The binder, an antibody Fv, covered a surface of short helices and connecting loops on SinR, an HTH-type transcriptional regulator from Bacillota. This surface included an acidic patch, several serines and a group of basic side chains.

Target sequence: MNDISKIVGDRIRILRSEKGLSQEELADKAGIDPSHLGRLERGERNPSLISLDKIIKALGLTFEDLFKYIQPSNMETDSTTMSLIINKLNTLSLDDQKLILNVIDTMFQLMKHKA

Starting design: VH: QVQLVQSGAEVKKPGASVKVSCKASGYTFTDDGIHWVRQAPGQGLEWMGRIFPGSGDTKYAPRLQDRVTMTRDTSTSTVYMELSSLRSEDTAVYYCARLDQDTEMLYWGQGTTVTVSS VL: DVVMTQSPLSLPVTLGQPASISCKSSQSLEDDDGDNSLHWFQQRPGQSPRRLIYKASDRISGVPDRFSGSGSGTDFTLKISRVEAEDVGVYYCMQYLQGSQTFGQGTRLEIK

Folding the sequences together gives this model.
């Protein structure tokens, strides 16, 4: 079973649940077989981009919404940490965000000068 | 355990209406749609329509859409199918059914016999 | 309206022999992922129907492997490799295109 299939399937299930839709209800809106949607949500199928497009349109969402904070299975990244960082930045004004960027840039410059 | 329990048999005259109930238990009522299928004596299966209990959204077979109404009561976990302007050809066993998409198990009610005779 | 046509409507079979049931739809049941929204049901005498096959070829959990489905687009087949006495009943194909369902007329399988 492919990790990305499970991650995408879990994401679809979460987004569907947030909209208050059953699997059959979403499948009906998307024009797909409910059993196929069920297997897709469990990570048992690799959907086509056309199927994903039908699902996200039925949810009233975008591909960006679907893939938000998701990392490919063949890359070892911590999407939870990145999400937490982004959430913290979103509580700040644009000016404060620029200040944080300057702090980050300074930290990278200090790291370059160590040997 | 998942159960769909339907109301009892009914005898009706042509032109009357019938309302069959289907009470669900053993699962979250709003998780799956409830479908209605009928079978006339010696005949095949006919899909009548379905209701999504969470939203109350319905879809009916085109042949029946002018005469069938499906509703639900989330407080009692019960769906209803009402068929109006009854004809003798509406004599059938009426089933409610739920398909669990995660387990792929199909659950049927016990059936409700509706007899339409003059 | 999608029309589902089954053949044969009556199928006498000798115990232990194979059986084959055809189902044809008036329009393609194939979706964008290449899956076909075609299901097979069995109704034994005096019982409620049960689903055997979904997506034309995928067997439901607990259904014996002597049952198999095949086909795509408009032409579908249910096969029973060796008919057993418990297989007596009526078999229906059903399409689930766009959330609307249509059953075929049914095929009555009998032991001769």
């Amino acid at each position: 079973m492919n990790d990305i299939s499970k991650i995408v399937g879990d994401r679809i299930r979460i987004l569907r649940s947030e909209k208050g839709l059953s699997q059959e209800e979403l499948a009906d809106k998307a024009g797909i077989d409910p059993s196929h949607l069920g297997r897709l949500e469990r990570g048992e199928r690799n959907p086509s981009l056309i199927s994903l497009d039908k699902i996200i349109k039925a949810l009233g969402l975008t591909f960006e919404d679907l893939f938000k904070y998701i990392q490919p299975s063949n890359m070892e990244t911590d999407s939870t940490t990145m999400s937490l960082i982004i959430n913290k930045l979103n509580t700040l004004s644009l000016d404060d965000q620029k200040l944080i960027l300057n702090v980050i840039d300074t930290m990278f410059q200090l790291m370059k000068h160590k040997a | 355990q998942v159960q769909l329990v339907q109301s009892g048999a009914e005898v009706k005259k042509p032109g009357a209406s019938v309302k069959v109930s289907c009470k669900a238990s053993g699962y979250t009522f709003t998780d799956d749609g409830i479908h209605w299928v009928r079978q006339a004596p010696g005949q095949g299966l006919e899909w009548m329509g379905r209701i999504f209990p969470g939203s109350g959204d319905t879809k009916y077979a085109p042949r029946l859409q002018d005469r069938v109404t499906m509703t639900r009561d989330t407080s009692t976990s019960t769906v209803y199918m009402e068929l109006s302007s009854l004809r003798s050809e509406d004599t059938a066993v009426y089933y409610c059914a739920r398909l669990d998409q995660d387990t792929e198990m199909l659950y049927w009610g016990q059936g409700t016999t509706v007899t339409v005779s003059s | 309206d999608v029309v589902m046509t089954q053949s044969p409507l009556s199928l006498p079979v000798t115990l232990g022999q194979p059986a084959s049931i055809s189902c044809k739809s008036s329009q393609s049941l194939e979706d964008d992922d290449g899956d076909n929204s075609l299901h097979w049901f069995q109704q034994r005498p005096g019982q409620s129907p049960r689903r055997l096959i979904y997506k034309a070829s995928d067997r439901i959990s607990g259904v014996p492997d002597r049952f198999s489905g095949s086909g795509s687009g408009t032409d579908f087949t249910l096969k029973i490799s060796r008919v057993e006495a418990e297989d007596v009943g009526v078999y229906y194909c059903m399409q689930y295109l766009q959330g609307s369902q249509t059953f075929g007329q049914g095929t009555r399988l009998e032991i001769k």

Residues are numbered sequentially along each chain, without an antibody numbering scheme. All structures and binding outcomes were predicted by computation, and none was measured. Each round applied its swaps to the template, the best design up to that point.

## Round 1

VH p.Phe52Gly / VL p.Asp32Glu was computed to be about neutral, so the starting design remained the template. In CDR-H2, Phe52 had rested against target Glu24, Glu25 and Asp28, whereas glycine only grazed Glu25. In CDR-L1, Asp32 had contacted target Ile50 and formed a salt bridge with Lys54, but glutamate hardly engaged either. VL Asp31 took over the bridge, which may have offset part of the loss.

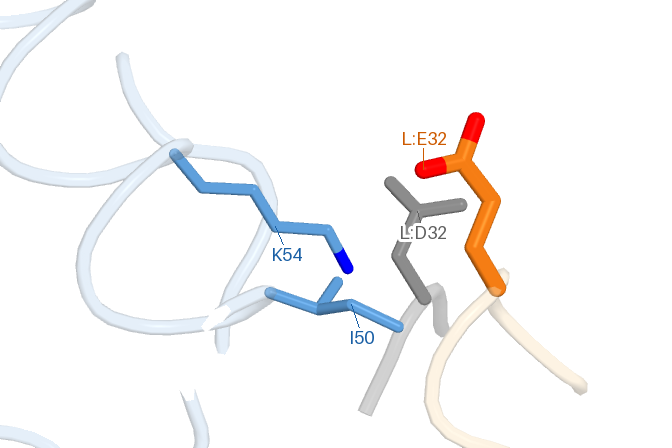
VL p.Asp32Glu near target Ile50 and Lys54, with the old binder overlaid on the new pose, the old side chain gray, the new one orange and target residues blue. Dashes in these pictures mark polar contacts in a single prediction; a bond that most other predictions lack is treated as absent in the text.

## Round 2

Computation rated VL p.Asp33Thr / VL p.His39Tyr strongly unfavorable. In CDR-L1, Asp33 had hydrogen-bonded to target His36, Ser48 and Ser51, and VL His39 to the target's own Asp33. The variant could not be placed reliably on SinR, so its contacts were unknown and neither swap could be singled out.

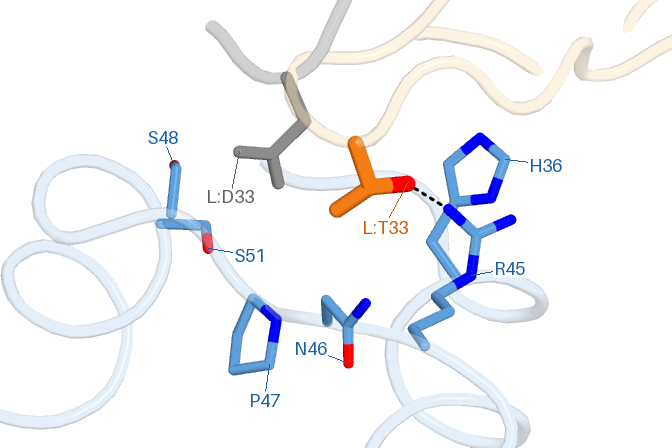
VL p.Asp33Thr with target His36, Ser48, Ser51 and neighboring loop residues.

## Round 3

VH p.Asp32Ser was computed to be favorable and became the template. This CDR-H1 residue sat at the rim, brushing target Ser22 as aspartate and both Ser22 and Glu24 as serine. Such faint contacts explained little, although removing a negative charge near the acidic patch may have eased repulsion.

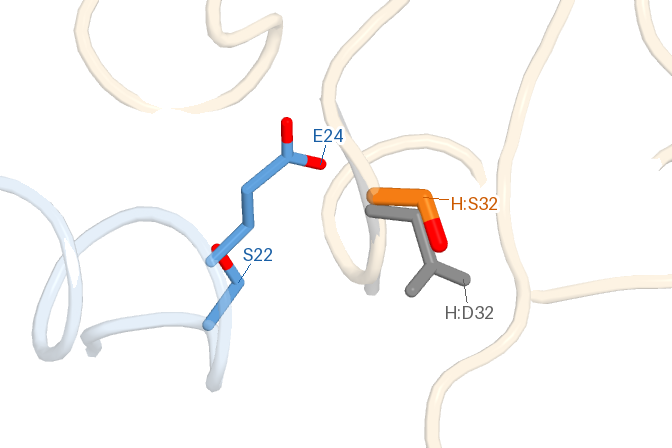
VH p.Asp32Ser beside target Ser22 and Glu24.

## Round 4

For VL p.Asp33Tyr, the computed effect was strongly unfavorable. Aspartate had hydrogen-bonded to target Ser48 and Ser51. Tyrosine kept the Ser51 bond and lay against His36 and Ser51, but lost the bond to Ser48. A bulky ring probably suited this polar site less well than a compact hydrogen-bond acceptor.

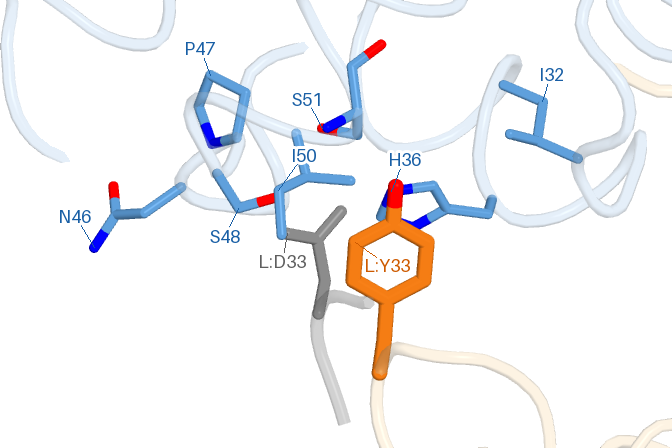
VL p.Asp33Tyr among target residues including His36, Ser48 and Ser51.

## Round 5

The pair VH p.Phe52Tyr / VL p.Tyr54Trp was computed to be unfavorable. VH Tyr52 preserved the ring's packing and added a hydrogen bond to the backbone of target Glu24. In the VL framework, Tyr54 had hydrogen-bonded to and leaned on target Arg39. Tryptophan gave up that bond and spread across target Asp33, Ser35, His36, Arg39 and Arg45, while VL Lys55 came away from His36. Broader contact thus brought no predicted benefit, though the cost could not be assigned to either swap.

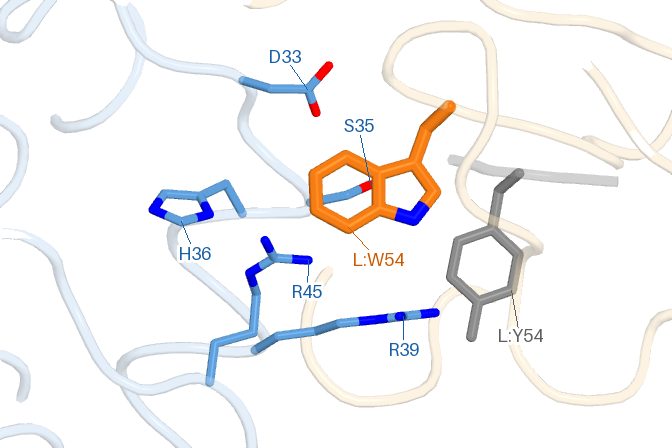
VL p.Tyr54Trp with target Asp33, Ser35, His36, Arg39 and Arg45.

## Round 6

VH p.Phe52Tyr / VL p.Ser37Gly gave an unfavorable computed result. Tyr52 again reached the backbone of target Glu24. In CDR-L1, glycine lost serine's slight contact with target Asp33 and may have loosened the loop. Its presence in this round and the previous one cast suspicion on Tyr52, but it was never tested alone.

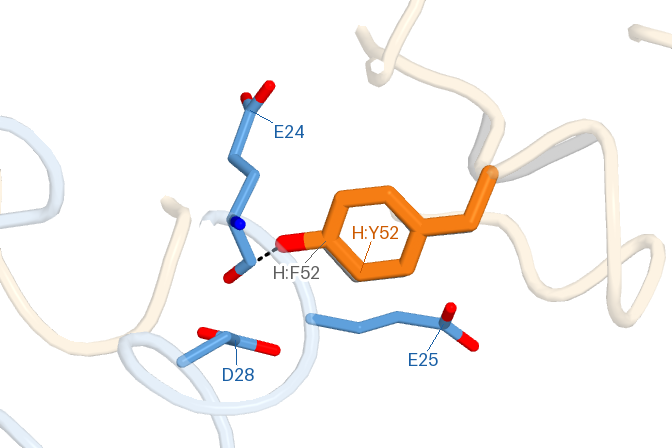
VH p.Phe52Tyr facing target Glu24, Glu25 and Asp28.

## Round 7

With VL p.Asp33Leu / VL p.Asp58Glu, predicted binding was essentially unchanged, and the template was kept. Leucine traded hydrogen bonds to target Ser48 and Ser51 for packing against Ile50 and Lys54. In CDR-L2, Glu58 retained the salt bridge to target Arg45 but not to Arg39, and VL Lys55 lost its packing against target His36. Aspartate was therefore replaceable at VL 33 in this pairing, perhaps because leucine found compensating nonpolar contact.

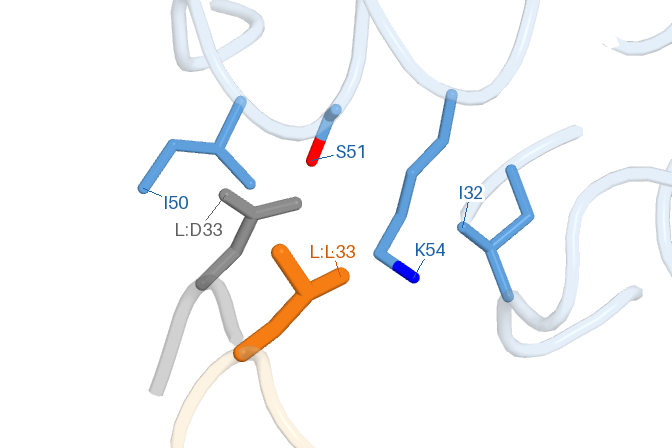
VL p.Asp33Leu near target Ile32, Ile50, Ser51 and Lys54, with the old binder overlaid on the new pose.

## Round 8

VH p.Phe52Trp / VL p.Asp32Ser was computed to be unfavorable. Tryptophan covered the same acidic residues as phenylalanine. Serine lost the packing against target Ile50 and reduced the Lys54 salt bridge to a hydrogen bond. VL Asp33 then paired with Lys54 and released target Ser48. A like-charge approach between VH Asp57 and target Asp28 disappeared, but any relief was apparently outweighed by the larger ring, the rearranged CDR-L1 contacts, or both.

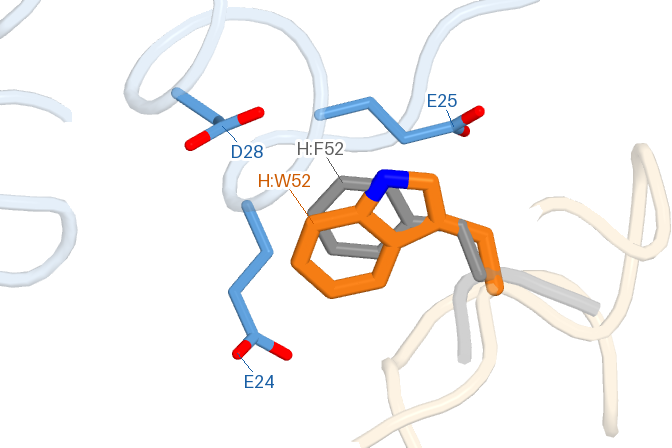
VH p.Phe52Trp facing target Glu24, Glu25 and Asp28.

## Round 9

The computed outcome of VH p.Asp31Leu / VH p.Gln101Trp was unfavorable. Position 31 in CDR-H1 only skimmed target Ser22 before and after. In CDR-H3, Gln101 had fitted against target Gln23 and Pro34. Tryptophan kept Pro34 and the backbone hydrogen bond to Arg42, but left Gln23 for Glu24 and Ser35, hydrogen-bonding to Glu24. The VH Asp102 backbone gained a bond to Gln23. Meanwhile, target Arg39 lost its salt bridge with VH Glu104 and came close to the like-charged VL Lys55, a plausible source of the penalty.

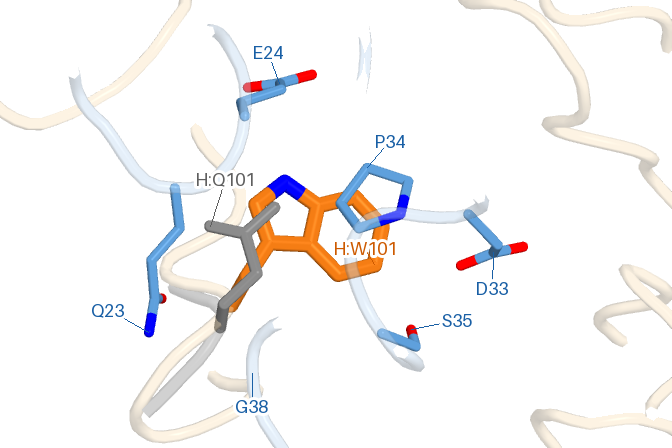
VH p.Gln101Trp among target residues including Gln23, Glu24, Pro34 and Ser35.

## Round 10

VH p.Phe52Gly / VH p.Leu99Gly was computed to be strongly unfavorable, and no dependable binding pose emerged. Phe52 had covered the acidic patch, while Leu99 in CDR-H3 had scarcely met target Ser35. Because Gly52 was tolerated in round 1, the result suggested that Leu99 supported the loop's shape, or that the two side chains could not be spared together.

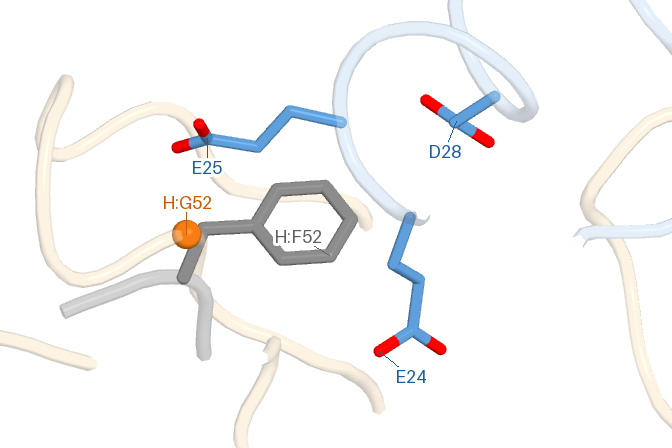
VH p.Phe52Gly with target Glu24, Glu25 and Asp28.

## Round 11

Computation found VL p.Asp32Trp / VL p.Asp33His strongly unfavorable. Tryptophan lay against target Ile50 and Lys54 without the former salt bridge. Histidine met Ile50 in place of bonding to Ser48 and Ser51, and VL Lys55 lost its packing against target His36. The rings seemingly could not make up for the polar contacts of the adjacent aspartates.

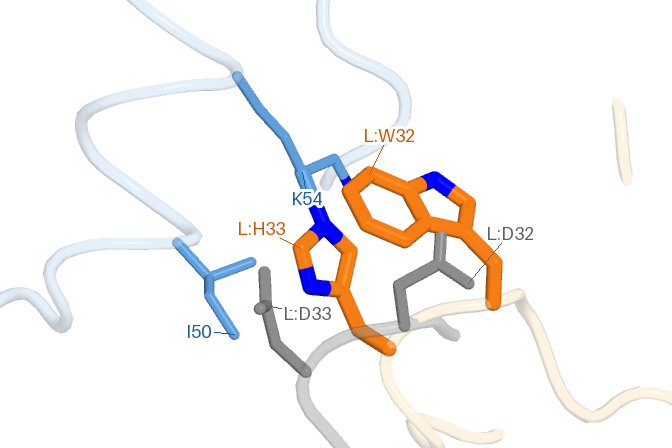
VL p.Asp32Trp / VL p.Asp33His near target Ile50 and Lys54, with the old binder overlaid on the new pose.

## Round 12

VH p.Leu106Tyr / VL p.Ile60Val was computed to be favorable, and both swaps entered the template. Neither position, in CDR-H3 and CDR-L2 respectively, made persistent contact with SinR before or after. Elsewhere, VH Gln101 gained hydrogen bonds to target Gln23 and the Pro34 backbone, VH Glu104 settled against target Ser35, and VH Asp102 lost its salt bridge with target Arg42. The benefit was presumably indirect, perhaps through a repositioned CDR-H3.

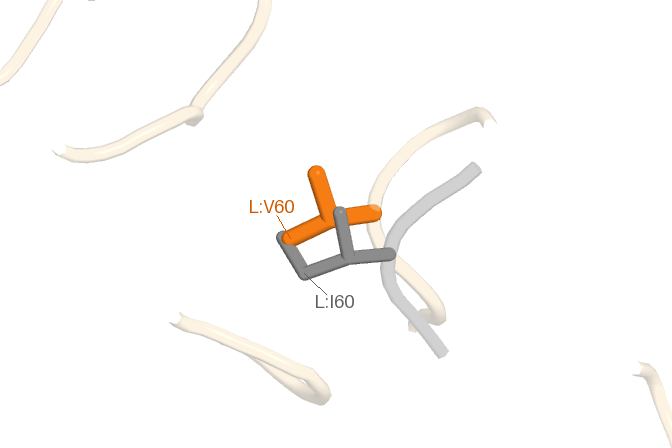
VL p.Ile60Val, with no target residue near enough to be drawn.

## Round 13

For VH p.Asp102Pro / VL p.Lys55Tyr, the computed effect was favorable, and the pair was carried forward. Proline, like the aspartate before it, only grazed target Arg42, but it may have stiffened CDR-H3. In CDR-L2, Lys55 had contacted target Asp33 and His36. Tyrosine extended this to Ser35 and Arg39 and removed a positive charge near that arginine. VH Glu104 gained packing against target Arg42, while VH Ser55 lost its hydrogen bond to target Glu25. Either swap could have supplied the gain.

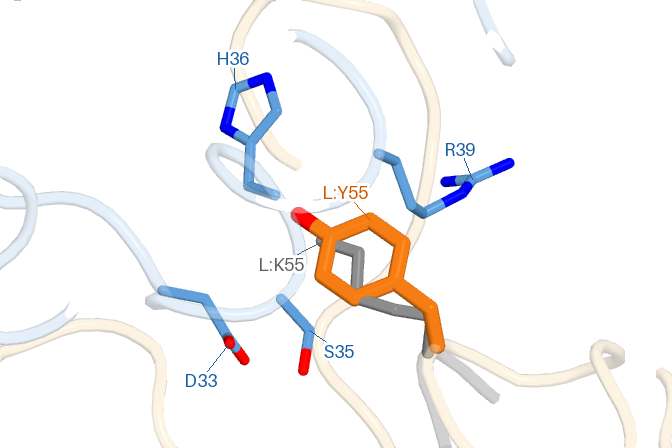
VL p.Lys55Tyr with target Asp33, Ser35, His36 and Arg39.

## Round 14

On the updated template, VL p.Asp33Tyr was computed to be strongly unfavorable. Aspartate had hydrogen-bonded to target His36, Ser48 and Ser51 and rested against Pro47. Tyrosine offered only packing, against target Ile32, His36, Ile50 and Ser51. VL Asp31 lost its hold on His36, while VL Tyr55 gained a hydrogen bond there but left target Ser35. As in round 4, the ring appeared to disrupt a polar network.

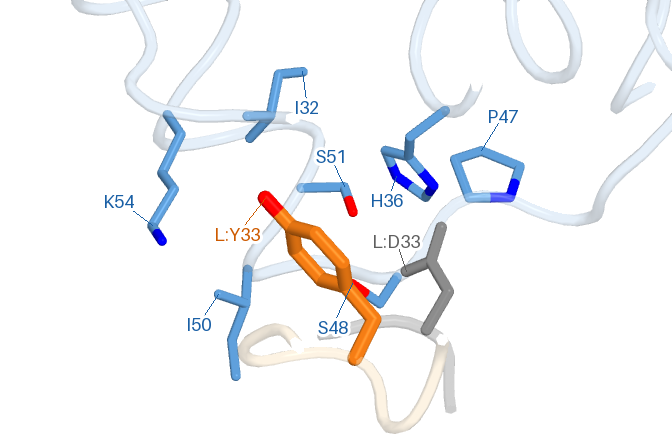
VL p.Asp33Tyr among target residues including Ile32, His36, Ser48, Ile50 and Ser51.

## The best design

The round 13 template ranked highest, and its predicted binding was far more favorable than that of the start. It carried VH p.Asp32Ser / VH p.Asp102Pro / VH p.Leu106Tyr / VL p.Lys55Tyr / VL p.Ile60Val, and its interface was modelled with confidence.

Final design: VH: QVQLVQSGAEVKKPGASVKVSCKASGYTFTDSGIHWVRQAPGQGLEWMGRIFPGSGDTKYAPRLQDRVTMTRDTSTSTVYMELSSLRSEDTAVYYCARLDQPTEMYYWGQGTTVTVSS VL: DVVMTQSPLSLPVTLGQPASISCKSSQSLEDDDGDNSLHWFQQRPGQSPRRLIYYASDRVSGVPDRFSGSGSGTDFTLKISRVEAEDVGVYYCMQYLQGSQTFGQGTRLEIK

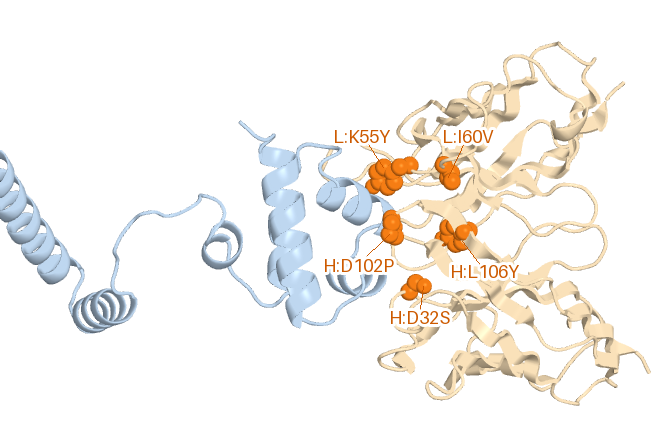
The whole final complex, with the target pale blue, the binder pale orange and side chains that differ from the start as orange spheres.

## What the predictions favored

At the target's acidic patch, the best model used positive charges and hydrogen-bond donors: VH Arg50 and Lys59 met Asp28, while the VH Gly33 backbone, VH His35 and VL Tyr96 met Glu24. Serine was preferred to aspartate at nearby VH 32. Phenylalanine suited VH 52, where larger rings appeared only in unfavorable pairs.

In the middle of the site, the predictions favored VH Gln101 against target Gln23 and Pro34, and tyrosines at VL 54 and 55 against target Arg39. VL Tyr55 helped in combination with VH Pro102, as did VH Tyr106 with VL Val60 outside the interface.

The target's basic and serine-rich side was best matched by acids. VH Glu104 paired with Arg42, VL Asp35 and Asp58 with Arg39, and VL Asp32 with Lys54, while VL Asp33 bonded to His36, Ser48 and Ser51. The clearest swap to avoid was tyrosine at VL 33, although leucine there was tolerated in one pairing. Paired swaps also argued against tryptophan at the contact positions tried and against glycine at both VH 52 and VH 99.